# Side-chain substitutions in a nanobody designed against a PqqD family protein

Target, a PqqD family protein from *Streptomyces*: MTYRLADGVTVAETDGGTVILDLRTGAYRLLNESGAAVLRHLTEHGAQGDAPARAIAELSARHPEAADAIPGDVHLVVRALLEAKVVERS

Starting nanobody, numbered sequentially along the chain: QVQLQESGGGLVQAGGSLRLSCTTSGLISSIQRVSWFRQAPGEEREFVGAIIRRGTATDYADSVKGRFTISRDNAKNTFYLQMNSLKTEDTAVYYCAAATELGLRGESSFDYWGQGTQVTVSS

In silico complex, binder last:
């Protein structure tokens, strides 16, 4: 499964985290550092097929004490971005 | 600024049901995620479940999956925790919390917290 940022959506880095701005609706969404890591994996160009699995692996390595909670959290972020149509399956 | 207030706690027999409410007010457009936590005396606060404010995505702790459901009423700016098949180990103060950022639950603190509501499950 591959993903891409939808047309009309922009991403900016701020001091408070990563901001997704949906120019189609004017809505915005803030991502903390881990949420931004999920987004980077989803929108990374390449041959990788399973971006959520890559995000889980990276975040589990960084936060081994939270490894049990990380798959649920990553899937929650992915579902949120897909439901908002700011990220699309491609 | 966002304010959250829980209600609906009380005493219930094991096997019973209870619905908690979390009413949000203030700058609610900034909320990305609402989560429920609970804390029993002498224990650390534990995650119960979460819902994305703009959408249907939810997640639950393994200990409550299949028994607890989070929902929302947009007209009332209220989130609900429906608790079914209650057990004595569900006894705790329950808190709702709102985060303005999406990401891992353990990386950042939630920005806003309610005062908590006591749930006591008797056998």
């Amino acid at each position: 499964m591959t993903y891409r940022l939808a047309d009309g959506v922009t991403v900016a880095e701020t001091d408070g985290g990563t901001v997704i701005l949906d120019l189609r609706t004017g809505a915005y969404r803030l991502l903390n550092e881990s949420g931004a890591a999920v987004l980077r994996h989803l929108t990374e160009h390449g041959a990788q097929g399973d971006a959520p699995a890559r995000a889980i692996a990276e975040l589990s390595a960084r936060h081994p004490e939270a490894a049990d909670a990380i798959p649920g959290d990553v899937h929650l972020v992915v579902r949120a971005l897909l439901e908002a149509k700011v990220v699309e399956r491609s | 600024q966002v304010q959250l207030q829980e209600s609906g706690g009380g005493l219930v027999q094991a096997g019973g049901s209870l619905r908690l409410s979390c009413t949000t007010s203030g700058l609610i457009s900034s909320i990305q995620r609402v989560s429920w936590f609970r804390q029993a005396p002498g224990e650390e606060r534990e995650f119960v479940g979460a819902i994305i404010r703009r959408g249907t995505a939810t997640d639950y702790a393994d200990s409550v999956k299949g028994r607890f459901t989070i929902s929302r009423d947009n007209a009332k700016n209220t989130f609900y925790l429906q608790m079914n098949s209650l057990k004595t180990e569900d006894t705790a103060v329950y808190y709702c919390a709102a985060a303005t950022e999406l990401g891992l639950r353990g990386e950042s603190s939630f920005d806003y917290w309610g005062q908590g509501t006591q749930v006591t499950v008797s056998s």

All structures and outcomes here are computed predictions, not laboratory measurements.

## 1. T56D

Our model estimates that T56D, in CDR2, boosts binding over the starting design. Thr56 hydrogen-bonds to the target's Glu83, whereas Asp56, which shares that residue's charge, keeps no steady contact. The binder's Ile52 gains packing against target Arg79, but Gln32, Arg54 and Ala57 lose interactions, so the contacts do not readily explain the improvement. This variant becomes the running best.

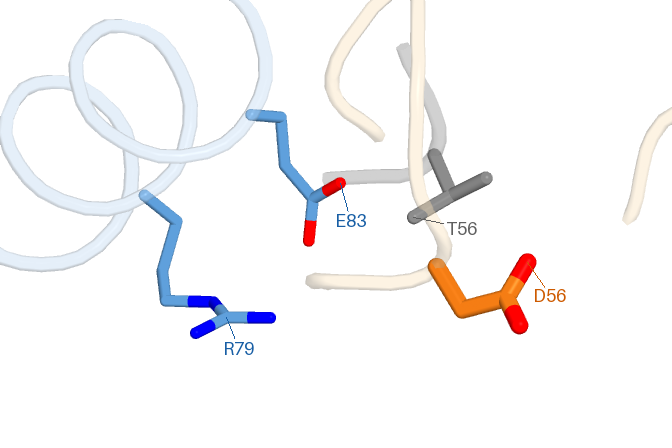
T56D beside Arg79 and Glu83, with the old side chain gray, the new one orange and target residues blue. In every panel, a dashed line is a polar contact in that particular model; the discussion ignores those that don't recur across predictions.

## 2. L102A

Against the running best, L102A in CDR3 is predicted to be far worse. Leu102 forms backbone hydrogen bonds with the target's Leu30 and Asn32 and packs against Ala80 and Leu81. With alanine, the binder cannot be placed reliably, perhaps because a methyl group leaves this hydrophobic site underfilled.

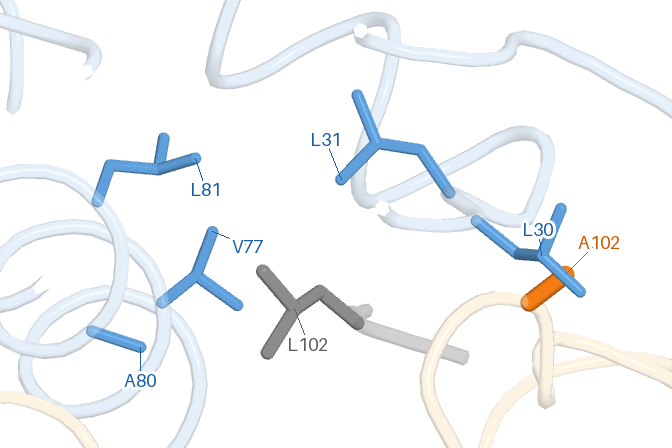
L102A laid onto the earlier pose, near target Leu30, Ala80 and Leu81.

## 3. L102M

When L102M is modeled, the complex is greatly destabilized. Methionine keeps leucine's contacts, although the binder's Glu107 loses a hydrogen bond to the target's Glu33 backbone. So small a change hardly explains the penalty; together with the alanine result, it suggests that leucine's branched shape matters.

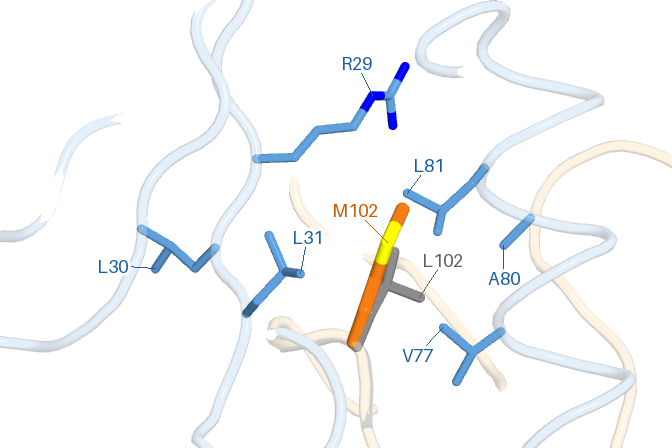
L102M near target Leu30, Ala80 and Leu81.

## 4. D59E

The predicted effect of D59E, in CDR2, is sharply reduced target engagement. Both acids rest against the target's Gly72 and Leu76, and glutamate even escapes the like charge of Asp73. However, the binder's Asp56 and Thr58 gain backbone hydrogen bonds while Ile52 leaves target Arg79, suggesting that the longer side chain shifts CDR2 unfavorably.

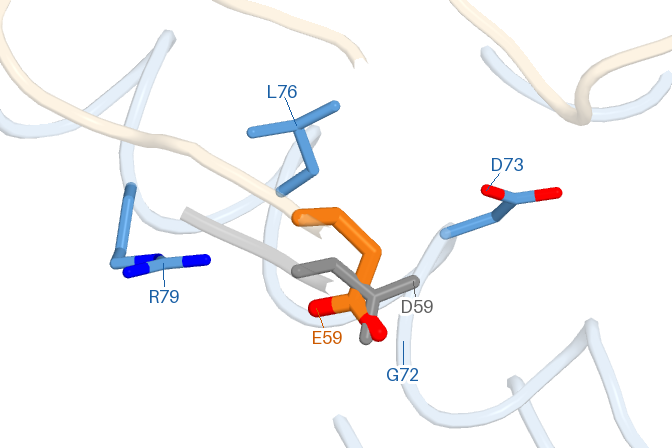
D59E near target Gly72, Asp73 and Leu76.

## 5. D59F

Swapping in D59F is expected to leave a much weaker binder. No dependable arrangement of the complex emerges. Since glutamate also fails, the helical target surface at Gly72 and Leu76 may not accommodate anything much larger than aspartate.

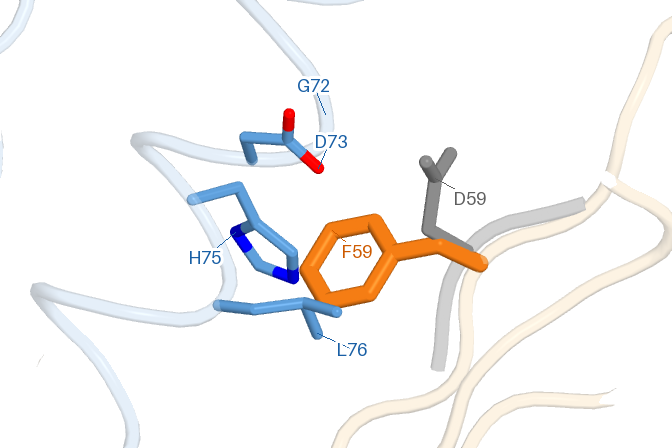
D59F laid onto the earlier pose, near target Gly72, Asp73 and Leu76.

## 6. A57L

Our model estimates that A57L, in CDR2, greatly diminishes binding. Ala57 lies against the target's Arg79, and with leucine the docking becomes uncertain. This close approach probably leaves little spare room.

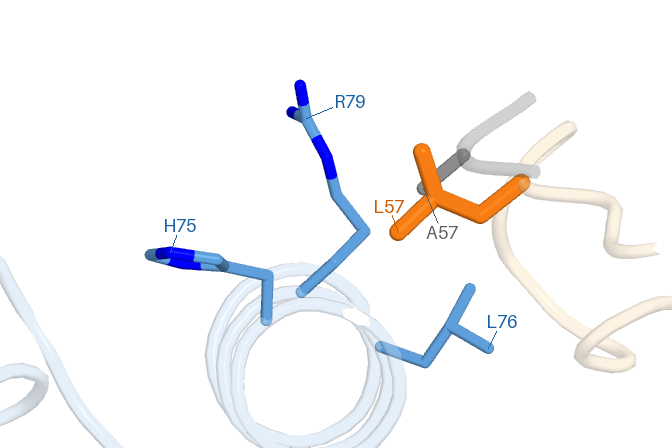
A57L near target His75, Leu76 and Arg79.

## 7. G103F

G103F, in CDR3, is computed to be far worse than the running best. Gly103 only grazes the target's Asn32, Ser34, Gly35, Asp73 and Val77, and the phenylalanine variant has no trustworthy binding mode. Light contact with so many neighbors may indicate a confined space that a ring cannot enter.

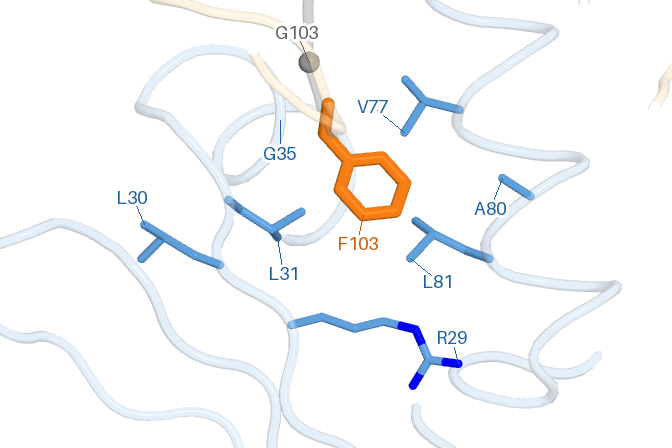
G103F near target Leu31, Gly35 and Val77.

## 8. R54L

Modeling R54L, in CDR2, strongly destabilizes the complex. Arg54 sits near the target's Arg29, so leucine should remove a repulsion, yet the binder's position becomes indeterminate. The contacts do not reveal what arginine contributes.

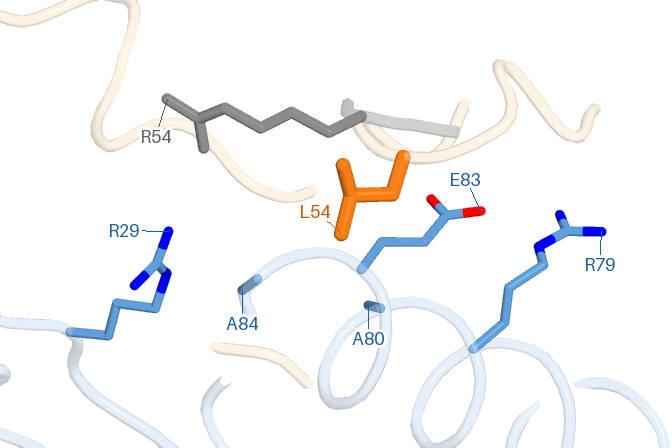
R54L near target Arg29, Arg79 and Glu83.

## 9. R33I

With R33I, in CDR1, predicted target engagement improves. Arg33 merely brushes the target's Leu76, whereas Ile33 packs against it, and a branched hydrocarbon plausibly suits this nonpolar partner better than a charged chain. The binder's Gln32 also regains contact with target Arg29 and hydrogen-bonds to the Leu30 backbone. R33I joins T56D in the running best.

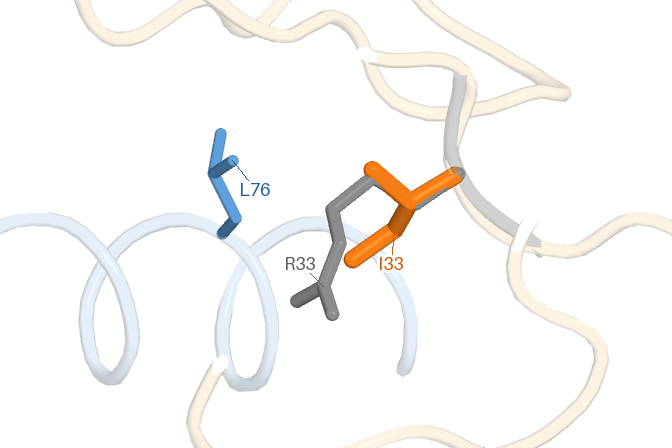
R33I beside target Leu76.

## 10. L104E

Introducing L104E into CDR3 is expected to weaken the binder severely. Leu104 makes a backbone hydrogen bond to the target's Ser34 and nestles among Ser34, Leu59, His63, Ile70 and Asp73. Glutamate yields no reliable complex, probably because it brings a negative charge into a partly hydrophobic pocket beside Asp73.

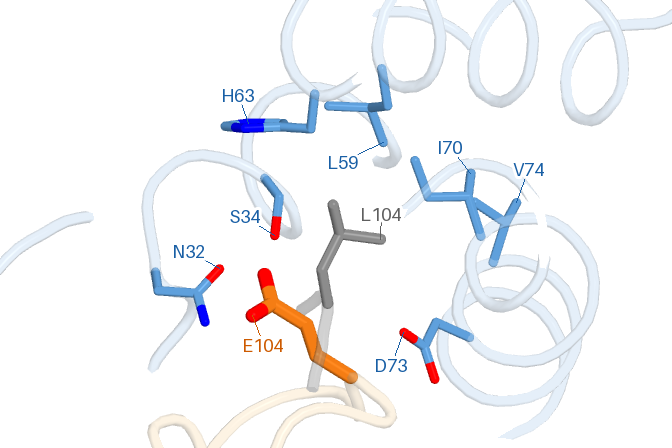
L104E laid onto the earlier pose, near target Ser34, Leu59, His63, Ile70 and Asp73.

## 11. R54I

Our model estimates that R54I diminishes binding substantially. Ile54 avoids the like charge of target Arg29 but scarcely reaches Glu83. The binder's Ile52 loses its packing on Arg79 and Glu83, and Gln32 its hydrogen bond, although Leu102 gains target Leu31. With leucine also failing, arginine's length or polarity may help position CDR2.

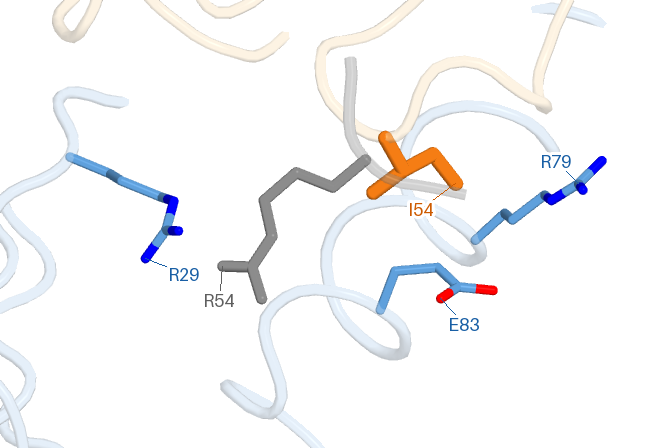
R54I near target Arg29, Arg79 and Glu83.

## 12. T58D

Relative to the running best, T58D in CDR2 is predicted to be much worse. Thr58 only skims the target's His75 and Leu76, while Asp58 forms a salt bridge and a backbone hydrogen bond with Arg79. The binder's Asp56 and Ala57 also bond to target Glu83, but Gln32 loses its contacts and Ile52 leaves Arg79. The new polar interactions apparently come at the expense of a better overall fit.

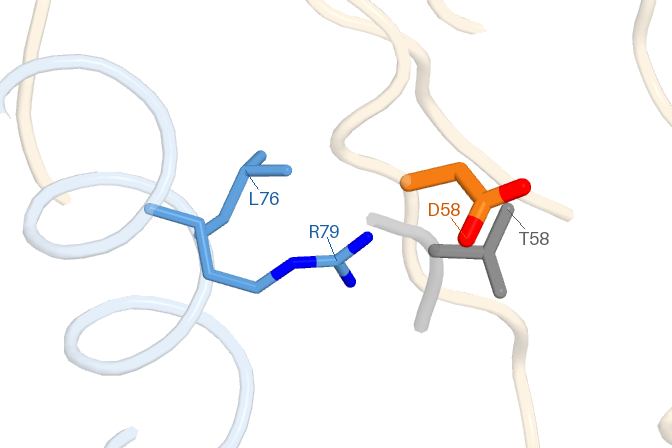
T58D near target Leu76 and Arg79.

## 13. I52L

When I52L is modeled in CDR2, the complex is essentially unaffected. Leucine keeps the packing on the target's Leu76, Arg79 and Ala80 but not on Glu83, with minor contact changes in CDR3. Either branched isomer seems to suit this helix face, and the running best retains Ile52.

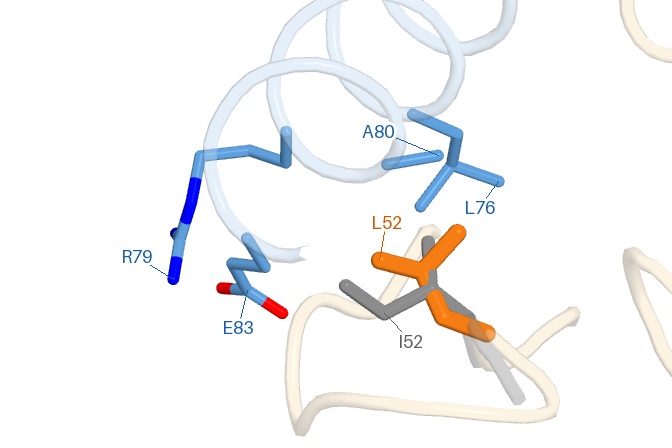
I52L against target Leu76, Arg79, Ala80 and Glu83.

## 14. G103E

Predicted engagement of the target falls steeply with G103E. Like phenylalanine, glutamate leaves the binder without a credible placement. The failure of such different side chains suggests a need for glycine's small size or backbone flexibility.

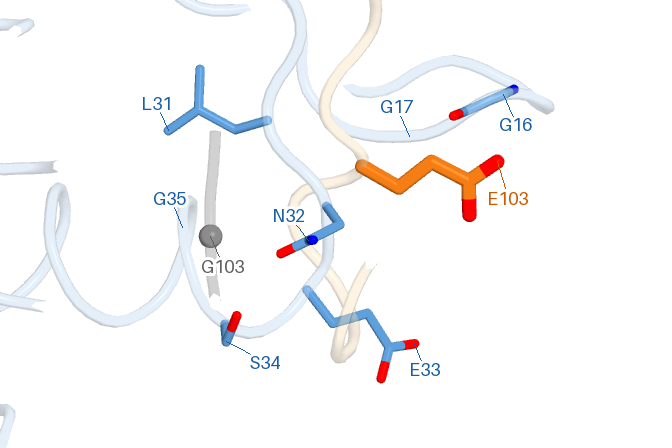
G103E laid onto the earlier pose, near target Asn32, Glu33, Ser34 and Gly35.

## 15. E107I

Swapping in E107I, in CDR3, is expected to give a far weaker binder. Despite sharing a charge with the target's Glu33, Glu107 hydrogen-bonds to the Glu33 and Ser34 backbone and to the Ser34 side chain. Isoleucine cannot make these bonds and packs on His63 and Ile70 instead, while the binder's Gln32 and Ile52 lose contacts. The new packing appears to be a poor replacement for the polar anchor.

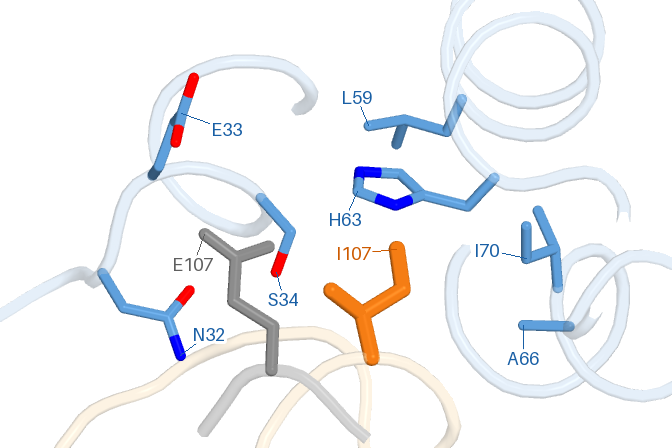
E107I near target Glu33, Ser34, His63 and Ile70.

## 16. R105A

Our model estimates that R105A, in CDR3, markedly diminishes binding. Arg105 packs on the target's Ala69 and Asp73 and forms a salt bridge with the latter. Alanine retains only the backbone hydrogen bond to Asp73, and the binder's Ile52 and Glu107 also lose contacts. The long, positive side chain probably helps secure the loop.

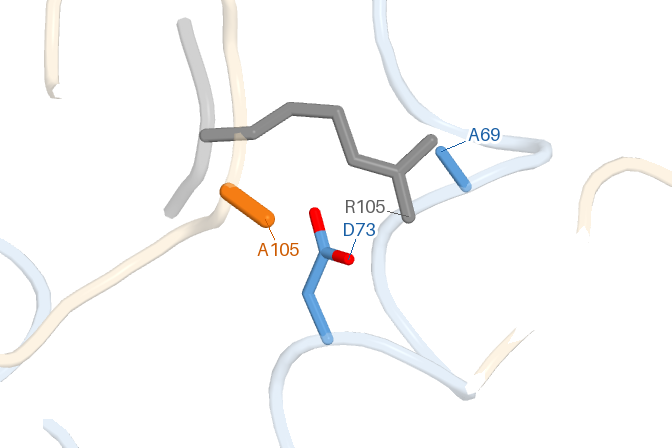
R105A near target Ala69 and Asp73.

## 17. Q32S

Q32S, in CDR1, is computed to be worse than the running best. Gln32 rests on the target's Arg29 and hydrogen-bonds to the Leu30 backbone, whereas serine, presumably too short, holds neither. The binder's Glu107 also loosens its hold on target Ser34.

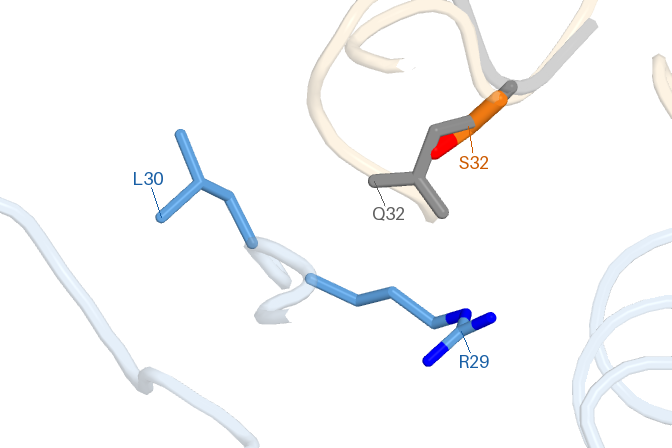
Q32S near target Arg29 and Leu30.

## 18. E107P

In the modeled complex, E107P is strongly destabilizing. Proline makes no lasting target contact, and the binder's Ile52, Asp59 and Leu102 lose some packing, despite a few new contacts elsewhere. Its rigidity may contribute, but the defect it shares with isoleucine is the loss of hydrogen bonds to target Glu33 and Ser34.

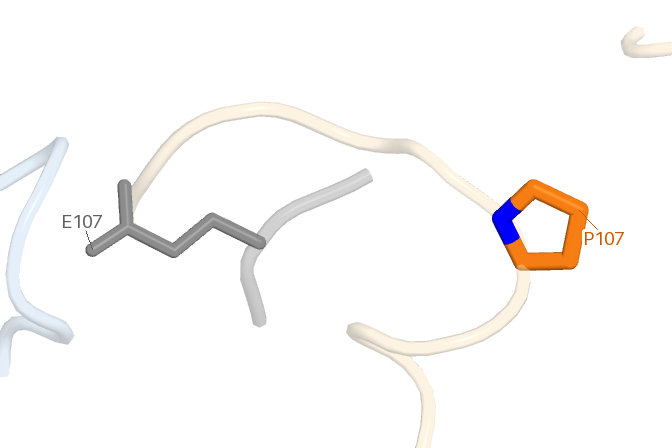
E107P with the previous binder laid onto the new pose, where no target residue is close enough to draw.

## What the target asks of a binder

The best design carries T56D+R33I and is predicted to bind far better than the start, with a confidently modeled interface.

Final sequence: QVQLQESGGGLVQAGGSLRLSCTTSGLISSIQIVSWFRQAPGEEREFVGAIIRRGDATDYADSVKGRFTISRDNAKNTFYLQMNSLKTEDTAVYYCAAATELGLRGESSFDYWGQGTQVTVSS

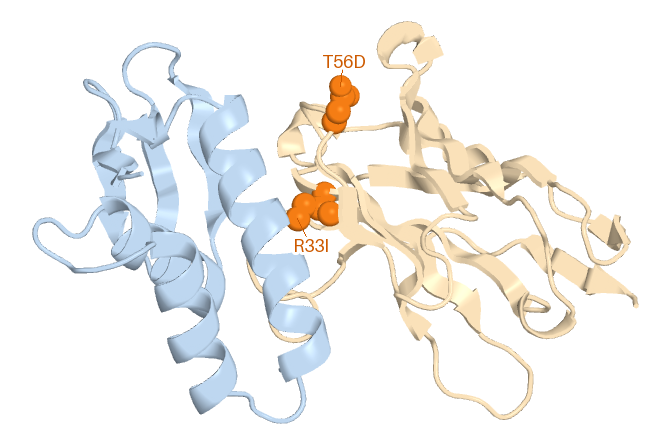
The final complex, with the target pale blue, the binder pale orange and the substituted side chains as orange spheres.

The predictions favor a closely fitted CDR3. Leu102 pairs with the backbone of the target's Leu30 and Asn32 and packs on Val77, Ala80 and Leu81. Glycine is preferred at binder position 103, followed by a hydrophobic Leu104 for the target pocket at Leu59 and Ile70. A positive Arg105 meets target Asp73, and Glu107 supplies hydrogen bonds to target Glu33 and Ser34.

On the target helix bearing Leu76 and Arg79, the predictions favor branched hydrophobic residues at binder positions 33 and 52, with compact Ala57, Thr58 and Asp59 alongside. Aspartate is preferred to threonine at 56, for reasons that remain unclear. Near target Arg29, the long, polar Gln32 and Arg54 are best retained.

The changes to avoid, on these predictions, are added bulk at binder positions 57, 59 and 103, charge at 104, a shorter or unbranched side chain at 102, and nonpolar replacements at 54, 105 and 107. An extra salt bridge or the removal of a like-charge pair does not by itself improve predicted binding.